# Mutating a nanobody against a DUF4224 domain-containing protein

The target was a DUF4224 domain-containing protein from Alcaligenaceae.

Target sequence: MPETSILLKRPELEELTGTKQPLRMAAWLERRHWVYEPPERRGEIPKVSRQHFEDRMSGKSTTPRRSGPRVDFFLTS

Starting nanobody, numbered sequentially: QVQLVETGGGLVQAGGSLRLSCVASGGTFNFNVWGWFRQAPGKERDFVAGIMWKTGGTYYQDSVKGRFTISRDNAKNTVYLQMNSLKPEDTAVYYCKALRPSPDDDPDDIEVWGRGTLVTVSS

Backbone model:
């Protein structure tokens, strides 16, 4: 029975990206080709769906064929 | 230089259990994301389970959900994989991985792999 929000919570995103600063969180997500929405207001974290996060953690959201590294939460490049 | 060492592998009958350990040593342990991967002979390395060090969030490949449990012990800088109800298809070399994400472009994220430990499940 899921009791989690549809979006990642701040502590989860802080740990994933290694920073507490929302703009740096967004930069981390962008560099690794995550799907997210930028914050609408100052101080808000980027919006990352929990489903996308879980897909990336499980390896289901493998990157398309590109010269760059595969983008997942383990950063296997 | 941080090193990861896996232990706990071995031969076990189907239906049995094993507990793998991954111990980090030799440096500063600022790794946020830890996980287990496995590679069966002739196959690609597959994700098995992951854990967020601080928040404790856990994640599992569908084929191991309900059978495997990842956990950590902060005091020992150790991540565990409890493997229950083992099946022959779980036979593989199991690797531990730790990741320190970089919030900036420089330096890149830091990742460390262990050398692996063999798990063989016989019928």
């Amino acid at each position: 029975m899921p009791e989690t929000s549809i979006l990642l919570k701040r502590p989860e995103l802080e740990e994933l990206t290694g920073t507490k600063q929302p703009l740096r969180m967004a930069a981390w997500l962008e560099r690794r080709h995550w799907v997210y929405e930028p914050p609408e207001r100052r101080g808000e974290i980027p919006k990352v769906s929990r489903q996308h996060f879980e897909d990336r953690m499980s390896g289901k959201s493998t990157t398309p064929r590109r010269s760059g590294p595969r983008v997942d939460f383990f950063l296997t490049s | 230089q941080v090193q990861l060492v896996e232990t706990g592998g071995g031969l076990v009958q189907a239906g049995g259990s094993l507990r793998l350990s991954c111990v980090a040593s030799g440096g500063t342990f600022n790794f946020n994301v830890w996980g287990w991967f496995r590679q069966a002979p002739g196959k690609e390395r597959d994700f098995v389970a992951g854990i967020m060090w601080k928040t404790g969030g856990t994640y599992y490949q569908d084929s191991v959900k309900g059978r495997f449990t990842i956990s950590r012990d902060n005091a020992k800088n150790t991540v565990y994989l409890q493997m229950n109800s083992l099946k022959p298809e779980d036979t593989a070399v199991y690797y531990c991985k730790a990741l320190r994400p970089s919030p900036d472009d420089d330096p890149d994220d830091i990742e460390v792999w262990g050398r692996g430990t063999l798990v063989t499940v016989s019928s």

All structures and mutation effects here came from computational prediction rather than measurement.

## Round 1: G57T

G57T, in CDR2, was predicted to boost binding greatly. The starting nanobody could not be placed reliably on the target, whereas the mutant could, with T57 hydrogen-bonding to and packing against target E12. Threonine offers a hydroxyl and a methyl group that glycine lacks, which probably helped anchor the loop. The mutant became the parent sequence.

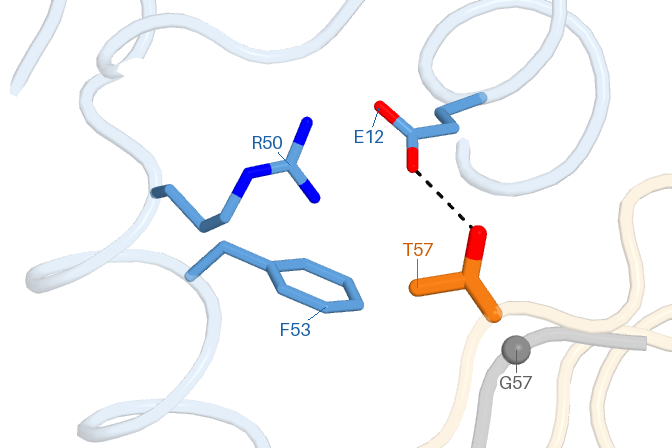
G57T near target E12, R50 and F53, with the old side chain in gray, the new in orange and target residues in blue. In every panel, a dashed line is a polar contact in that particular model; only those that persist from model to model count as bonds in the text.

## Round 2: E111D

The CDR3 mutation E111D was expected to hurt binding and was dropped. Neither acid touched the target consistently. Elsewhere, binder P101 lost target L16, while binder F37 and Y59 gained packing against target F73 and E54, respectively. These mixed, indirect changes did not clearly explain the result.

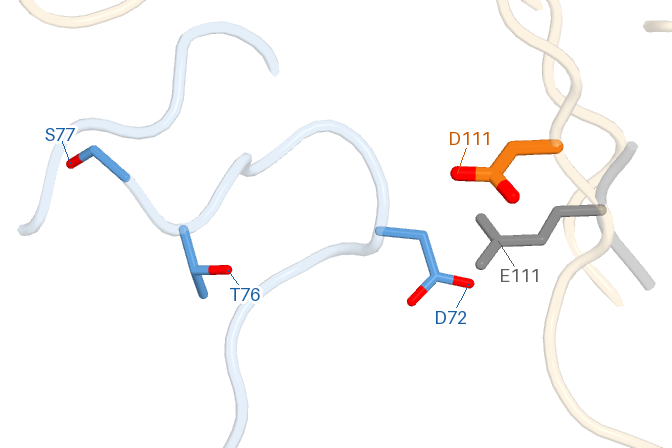
E111D with target D72, T76 and S77.

## Round 3: N32D and V33L

Together, N32D and V33L in CDR1 gave a far poorer predicted binder, which had no reliable placement and was discarded. Binder N32 had packed against target E15 and hydrogen-bonded to its backbone, while V33 had grazed target E15, L16 and M57. Aspartate lacks asparagine's donor group and could repel the glutamate, but the larger leucine may also have contributed.

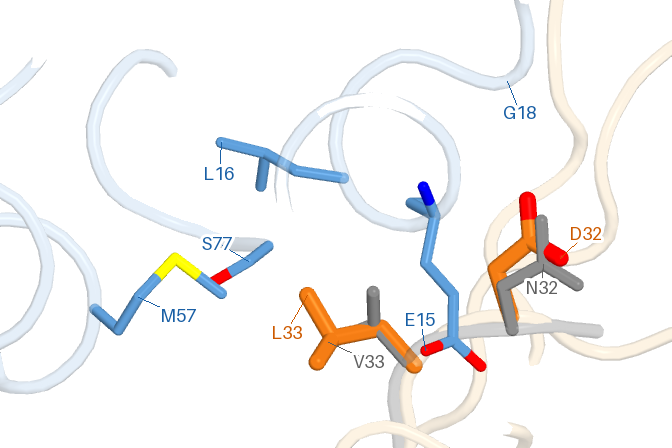
N32D and V33L laid onto the earlier pose, with target E15, L16, G18, M57 and S77.

## Round 4: Y59L

With Y59L in CDR2, the nanobody was predicted to bind worse, so tyrosine stayed. Its ring had rested against target F53 and M57, whereas leucine reached only M57. The broad aromatic surface probably suited this hydrophobic helix face better, and new packing of binder V33, F37 and F47 against target F74 did not compensate.

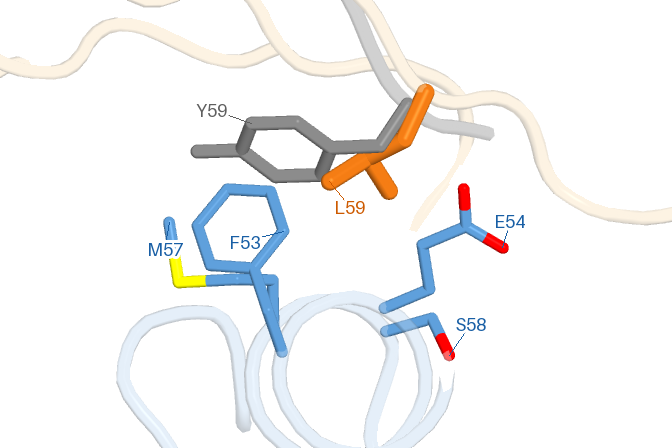
Y59L with target F53, E54, M57 and S58.

## Round 5: P103I

P103I, in CDR3, left predicted binding about the same and was not kept. Both nonpolar residues lay against target G18, suggesting that this contact did not require proline's ring. Added packing of binder Y59 against target E54, and binder D105 against target R31, brought no clear benefit.

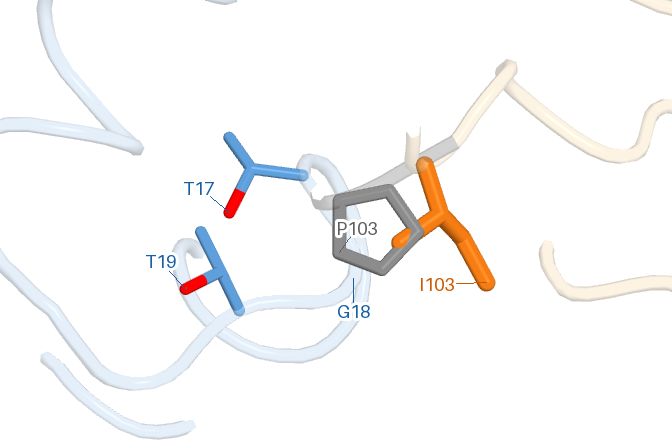
P103I with target T17, G18 and T19.

## Round 6: M52I and T55D

The CDR2 pair M52I and T55D was predicted to diminish binding sharply and was rejected. No dependable complex emerged. In the parent sequence, M52 had nestled among target E12, E15, L16 and F53, while T55 had touched target P11 and E12 and hydrogen-bonded to E15. An aspartate beside two glutamates was plausibly repelled, though its effect could not be separated from that of the branched isoleucine.

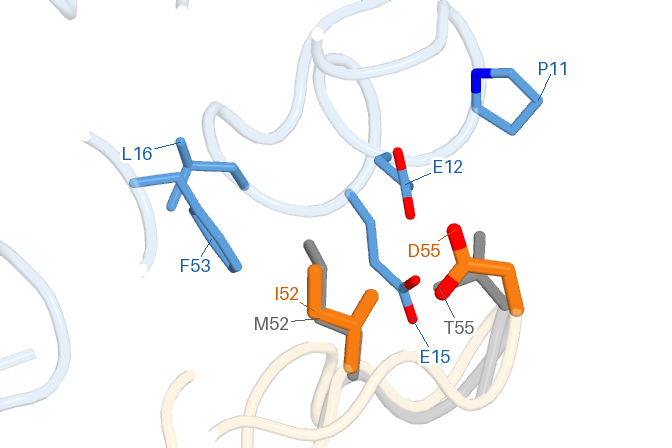
M52I and T55D laid onto the earlier pose, with target P11, E12, E15, L16 and F53.

## Round 7: D109Q

The CDR3 mutant D109Q was expected to be a weaker binder and was set aside. D109 had formed a salt bridge with target R32, which the neutral glutamine only brushed. The nanobody also shifted, and its P101 lost target L16. Removing the charge pair may have loosened the loop.

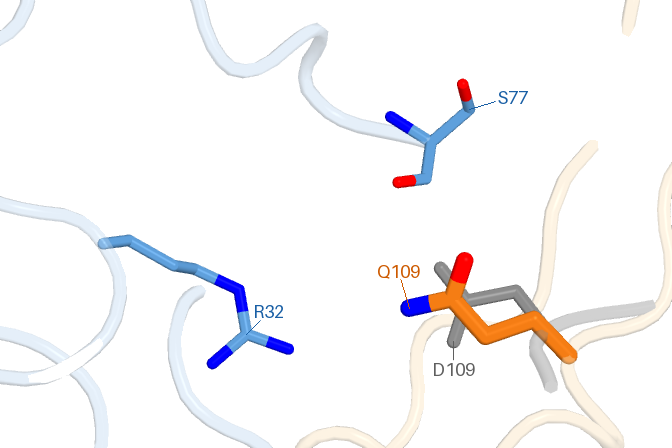
D109Q with target R32 and S77, the old binder laid onto the new pose.

## Round 8: V33K

Predicted binding hardly changed with V33K in CDR1, and valine was retained. Lysine's long side chain packed against target M57, replacing valine's glancing contacts with target E15, L16 and M57. Meanwhile, binder P101 lost target L16, and binder D109 lost its salt bridge to target R32. The gain and losses may have offset each other.

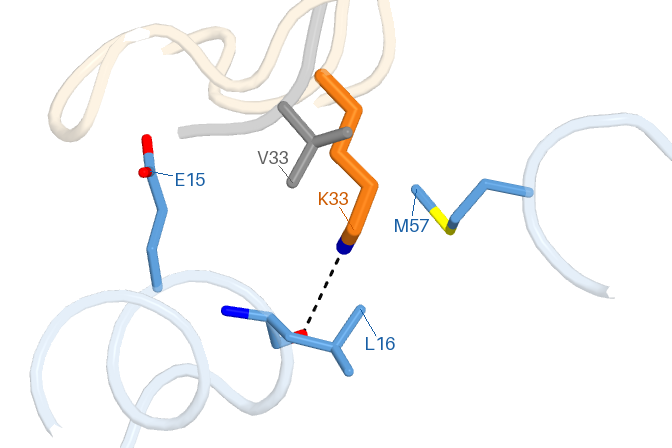
V33K with target E15, L16 and M57.

## Round 9: D109S

The nanobody carrying D109S in CDR3 was predicted to bind far worse and was discarded. It could no longer be positioned with confidence. Serine is short and uncharged, so it could not reproduce the salt bridge to target R32, and it may have lacked even glutamine's marginal reach.

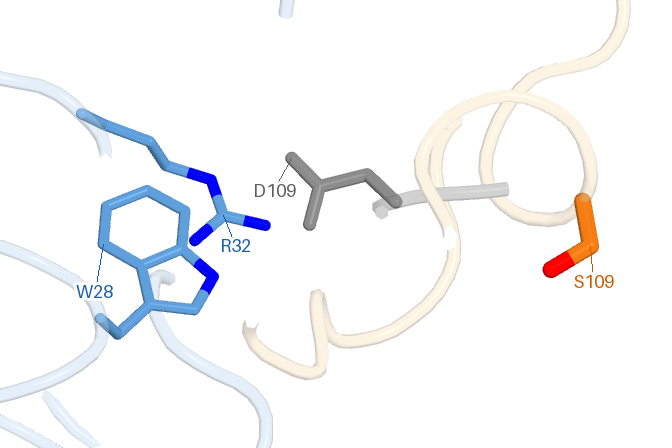
D109S laid onto the earlier pose, with target W28 and R32.

## Round 10: P101D

P101D, also in CDR3, was expected to hurt binding severely, so proline stayed. It had packed against target L16, T17 and W28, and without it no reliable binding arrangement was found. A carboxylate is costly to bury against a largely nonpolar surface, and losing proline's rigidity may have added to the penalty.

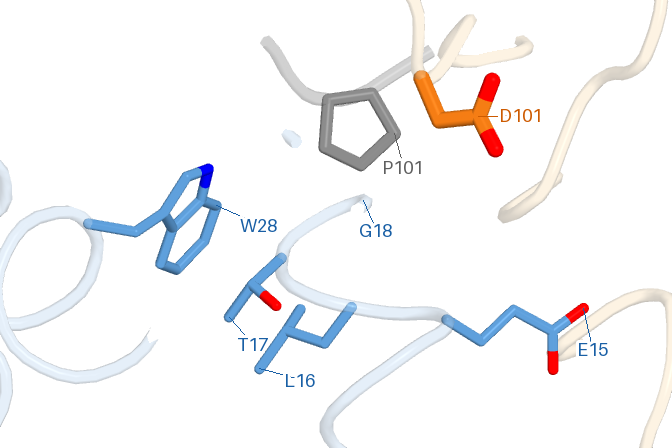
P101D laid onto the earlier pose, with target E15, L16, T17, G18 and W28.

## Round 11: T57R and D109Y

Combining T57R in CDR2 with D109Y in CDR3 produced a much poorer predicted binder, which lacked a trustworthy placement and was dropped. The pair removed both threonine's hydrogen bond to target E12 and aspartate's salt bridge to target R32. Either loss, or the added bulk, could have been responsible.

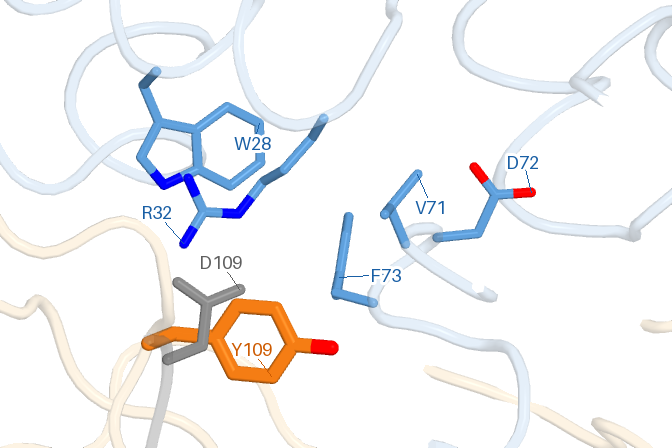
D109Y with target W28, R32, V71, D72 and F73.

## Round 12: T55V and D105P

Combining T55V in CDR2 with D105P in CDR3 produced a much better predicted binder, and both joined G57T in the parent sequence. V55 kept the packing against target P11 and the backbone hydrogen bond to target E15, but gave up threonine's side-chain bond to E15 and contact with E12. P105 packed against target R31, where aspartate had made no lasting contact.

Binder P103 also gained packing against target R24 and a backbone hydrogen bond to target R31, while binder Y59 reached target E54. Proline may have settled CDR3 into a better-fitting shape, but neither mutation was tested alone.

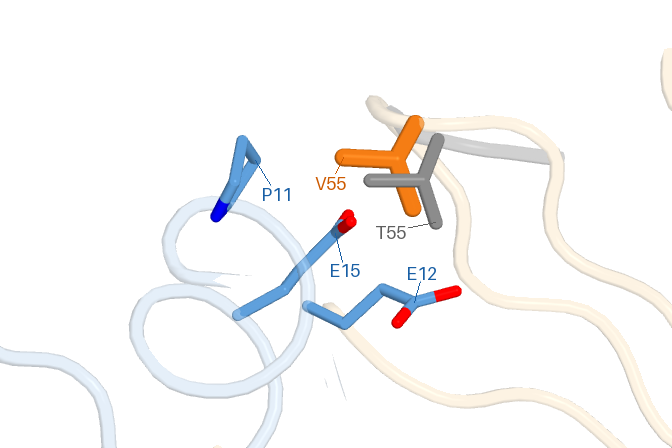
T55V with target P11, E12 and E15.

## Round 13: D104F and D109W

D104F and D109W in CDR3 were together predicted to diminish binding and were not adopted. F104 lost the salt bridge to target R24 and found no stable partner. W109 traded a hydrogen bond to target W28 and a salt bridge to target R32 for packing against target L16, W28 and M57. The nanobody shifted, gaining some contacts but pulling its P101 off target L16, T17 and G18. The new packing apparently could not repay these losses.

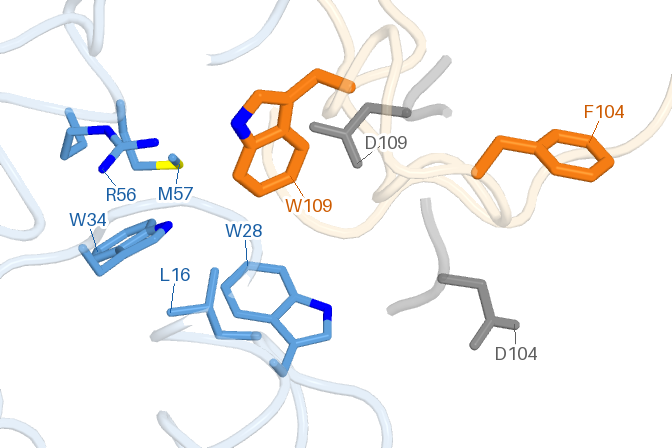
D104F and D109W with target L16, W28, W34, R56 and M57, the old binder laid onto the new pose.

## Round 14: M52L

M52L, in CDR2, was expected to help binding and entered the parent sequence. Leucine kept methionine's packing against target E12 and F53, but not E15. Binder framework residue D62 gained a salt bridge to target K60, while binder V33, W53 and P101 lost contacts with target M57, E15 and G18, respectively. The less flexible leucine may have fitted more neatly, although the contacts alone did not settle the reason.

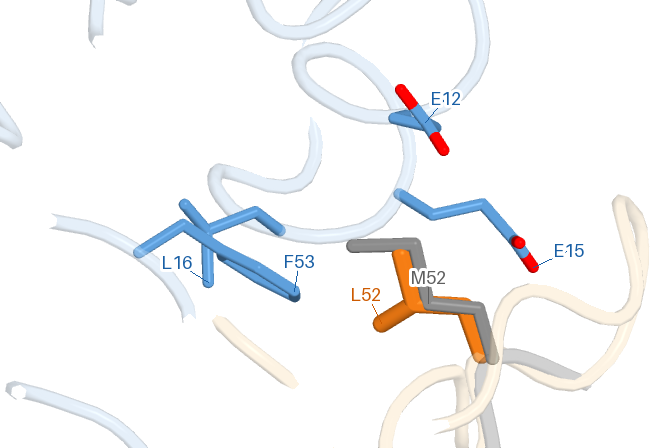
M52L with target E12, E15, L16 and F53.

## Round 15: N32H and D104Y

N32H in CDR1 with D104Y in CDR3 made little difference to predicted binding, and neither was kept. H32 still packed against and hydrogen-bonded to target E15, while Y104 replaced the salt bridge to target R24 with packing against it. Each position retained its partner, which may explain why the pair was tolerated.

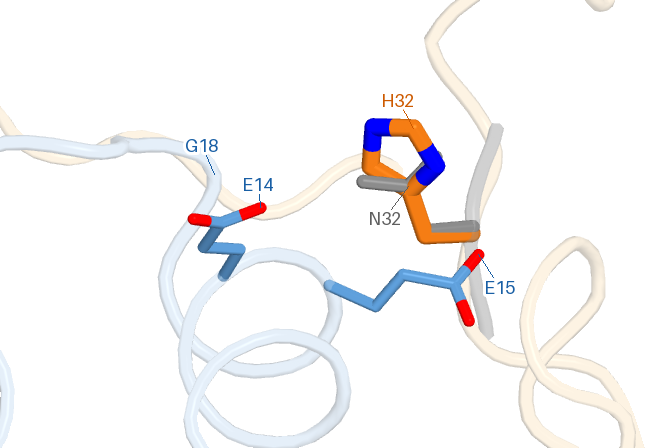
N32H with target E14, E15 and G18.

## Round 16: D106G

The CDR3 mutant D106G was predicted to bind about as well as the parent sequence, which remained in place. Neither residue engaged the target steadily, consistent with a tolerant position. Binder L52 and V55 gained packing against target E15 and E12, respectively, while binder D108 lost a salt bridge to target R32.

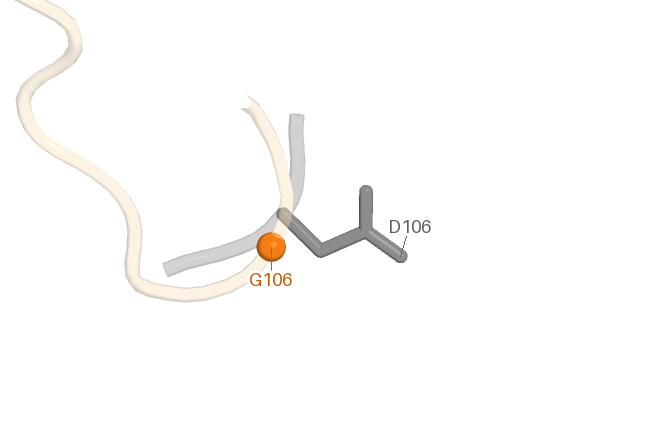
D106G, with no target residue close enough to be drawn.

## Round 17: S102R

S102R, in CDR3, was expected to be roughly neutral for binding and was not carried forward. Serine's backbone had hydrogen-bonded to target W28, whereas arginine only skimmed target T17, W28 and R32. Binder P105 and D108 also lost their contacts with target R31 and R32, respectively. The contacts did not explain why this cost so little.

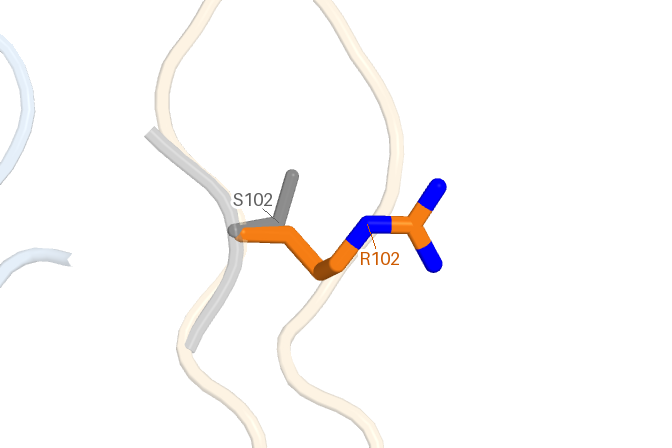
S102R, with no target residue close enough to be drawn.

## The final design

The best design carried M52L, T55V, G57T and D105P. It had a confidently modelled interface and was expected to be a far stronger binder than the starting nanobody.

Final sequence: QVQLVETGGGLVQAGGSLRLSCVASGGTFNFNVWGWFRQAPGKERDFVAGILWKVGTTYYQDSVKGRFTISRDNAKNTVYLQMNSLKPEDTAVYYCKALRPSPDPDPDDIEVWGRGTLVTVSS

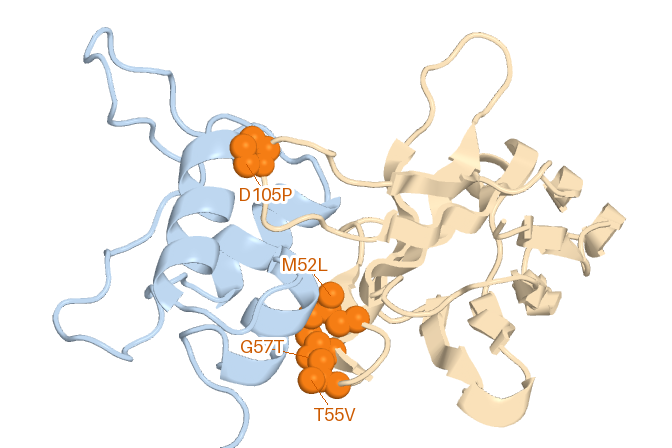
The whole final complex, with the target in pale blue, the binder in pale orange and side chains that differ from the start as orange spheres.

## What this target wanted from a binder

Along the target's acidic helix, around E12 and E15, the predictions favored threonine at binder position 57 and a hydrogen-bond donor such as asparagine at 32. Beside target F53 and M57, they preferred leucine at binder position 52 and aromatic tyrosine at 59. Binder V55 and P105, resting against target P11 and R31, were favored as a pair.

In CDR3, the predictions favored proline at 101 against target L16 and T17, and aspartate at 109 opposite target R32. Binder D104, D108 and D62 added salt bridges to target R24, R32 and K60, although the first two were each lost in a variant with little predicted change. Binder positions 102, 103 and 106 tolerated the substitutions tried.

The predictions argued against removing the charge at binder position 109, placing an acid at 101, replacing Y59 with leucine or shortening E111. Aspartates at binder positions 32 and 55, facing the target's glutamates, also looked unfavorable, though that evidence came only from paired mutations.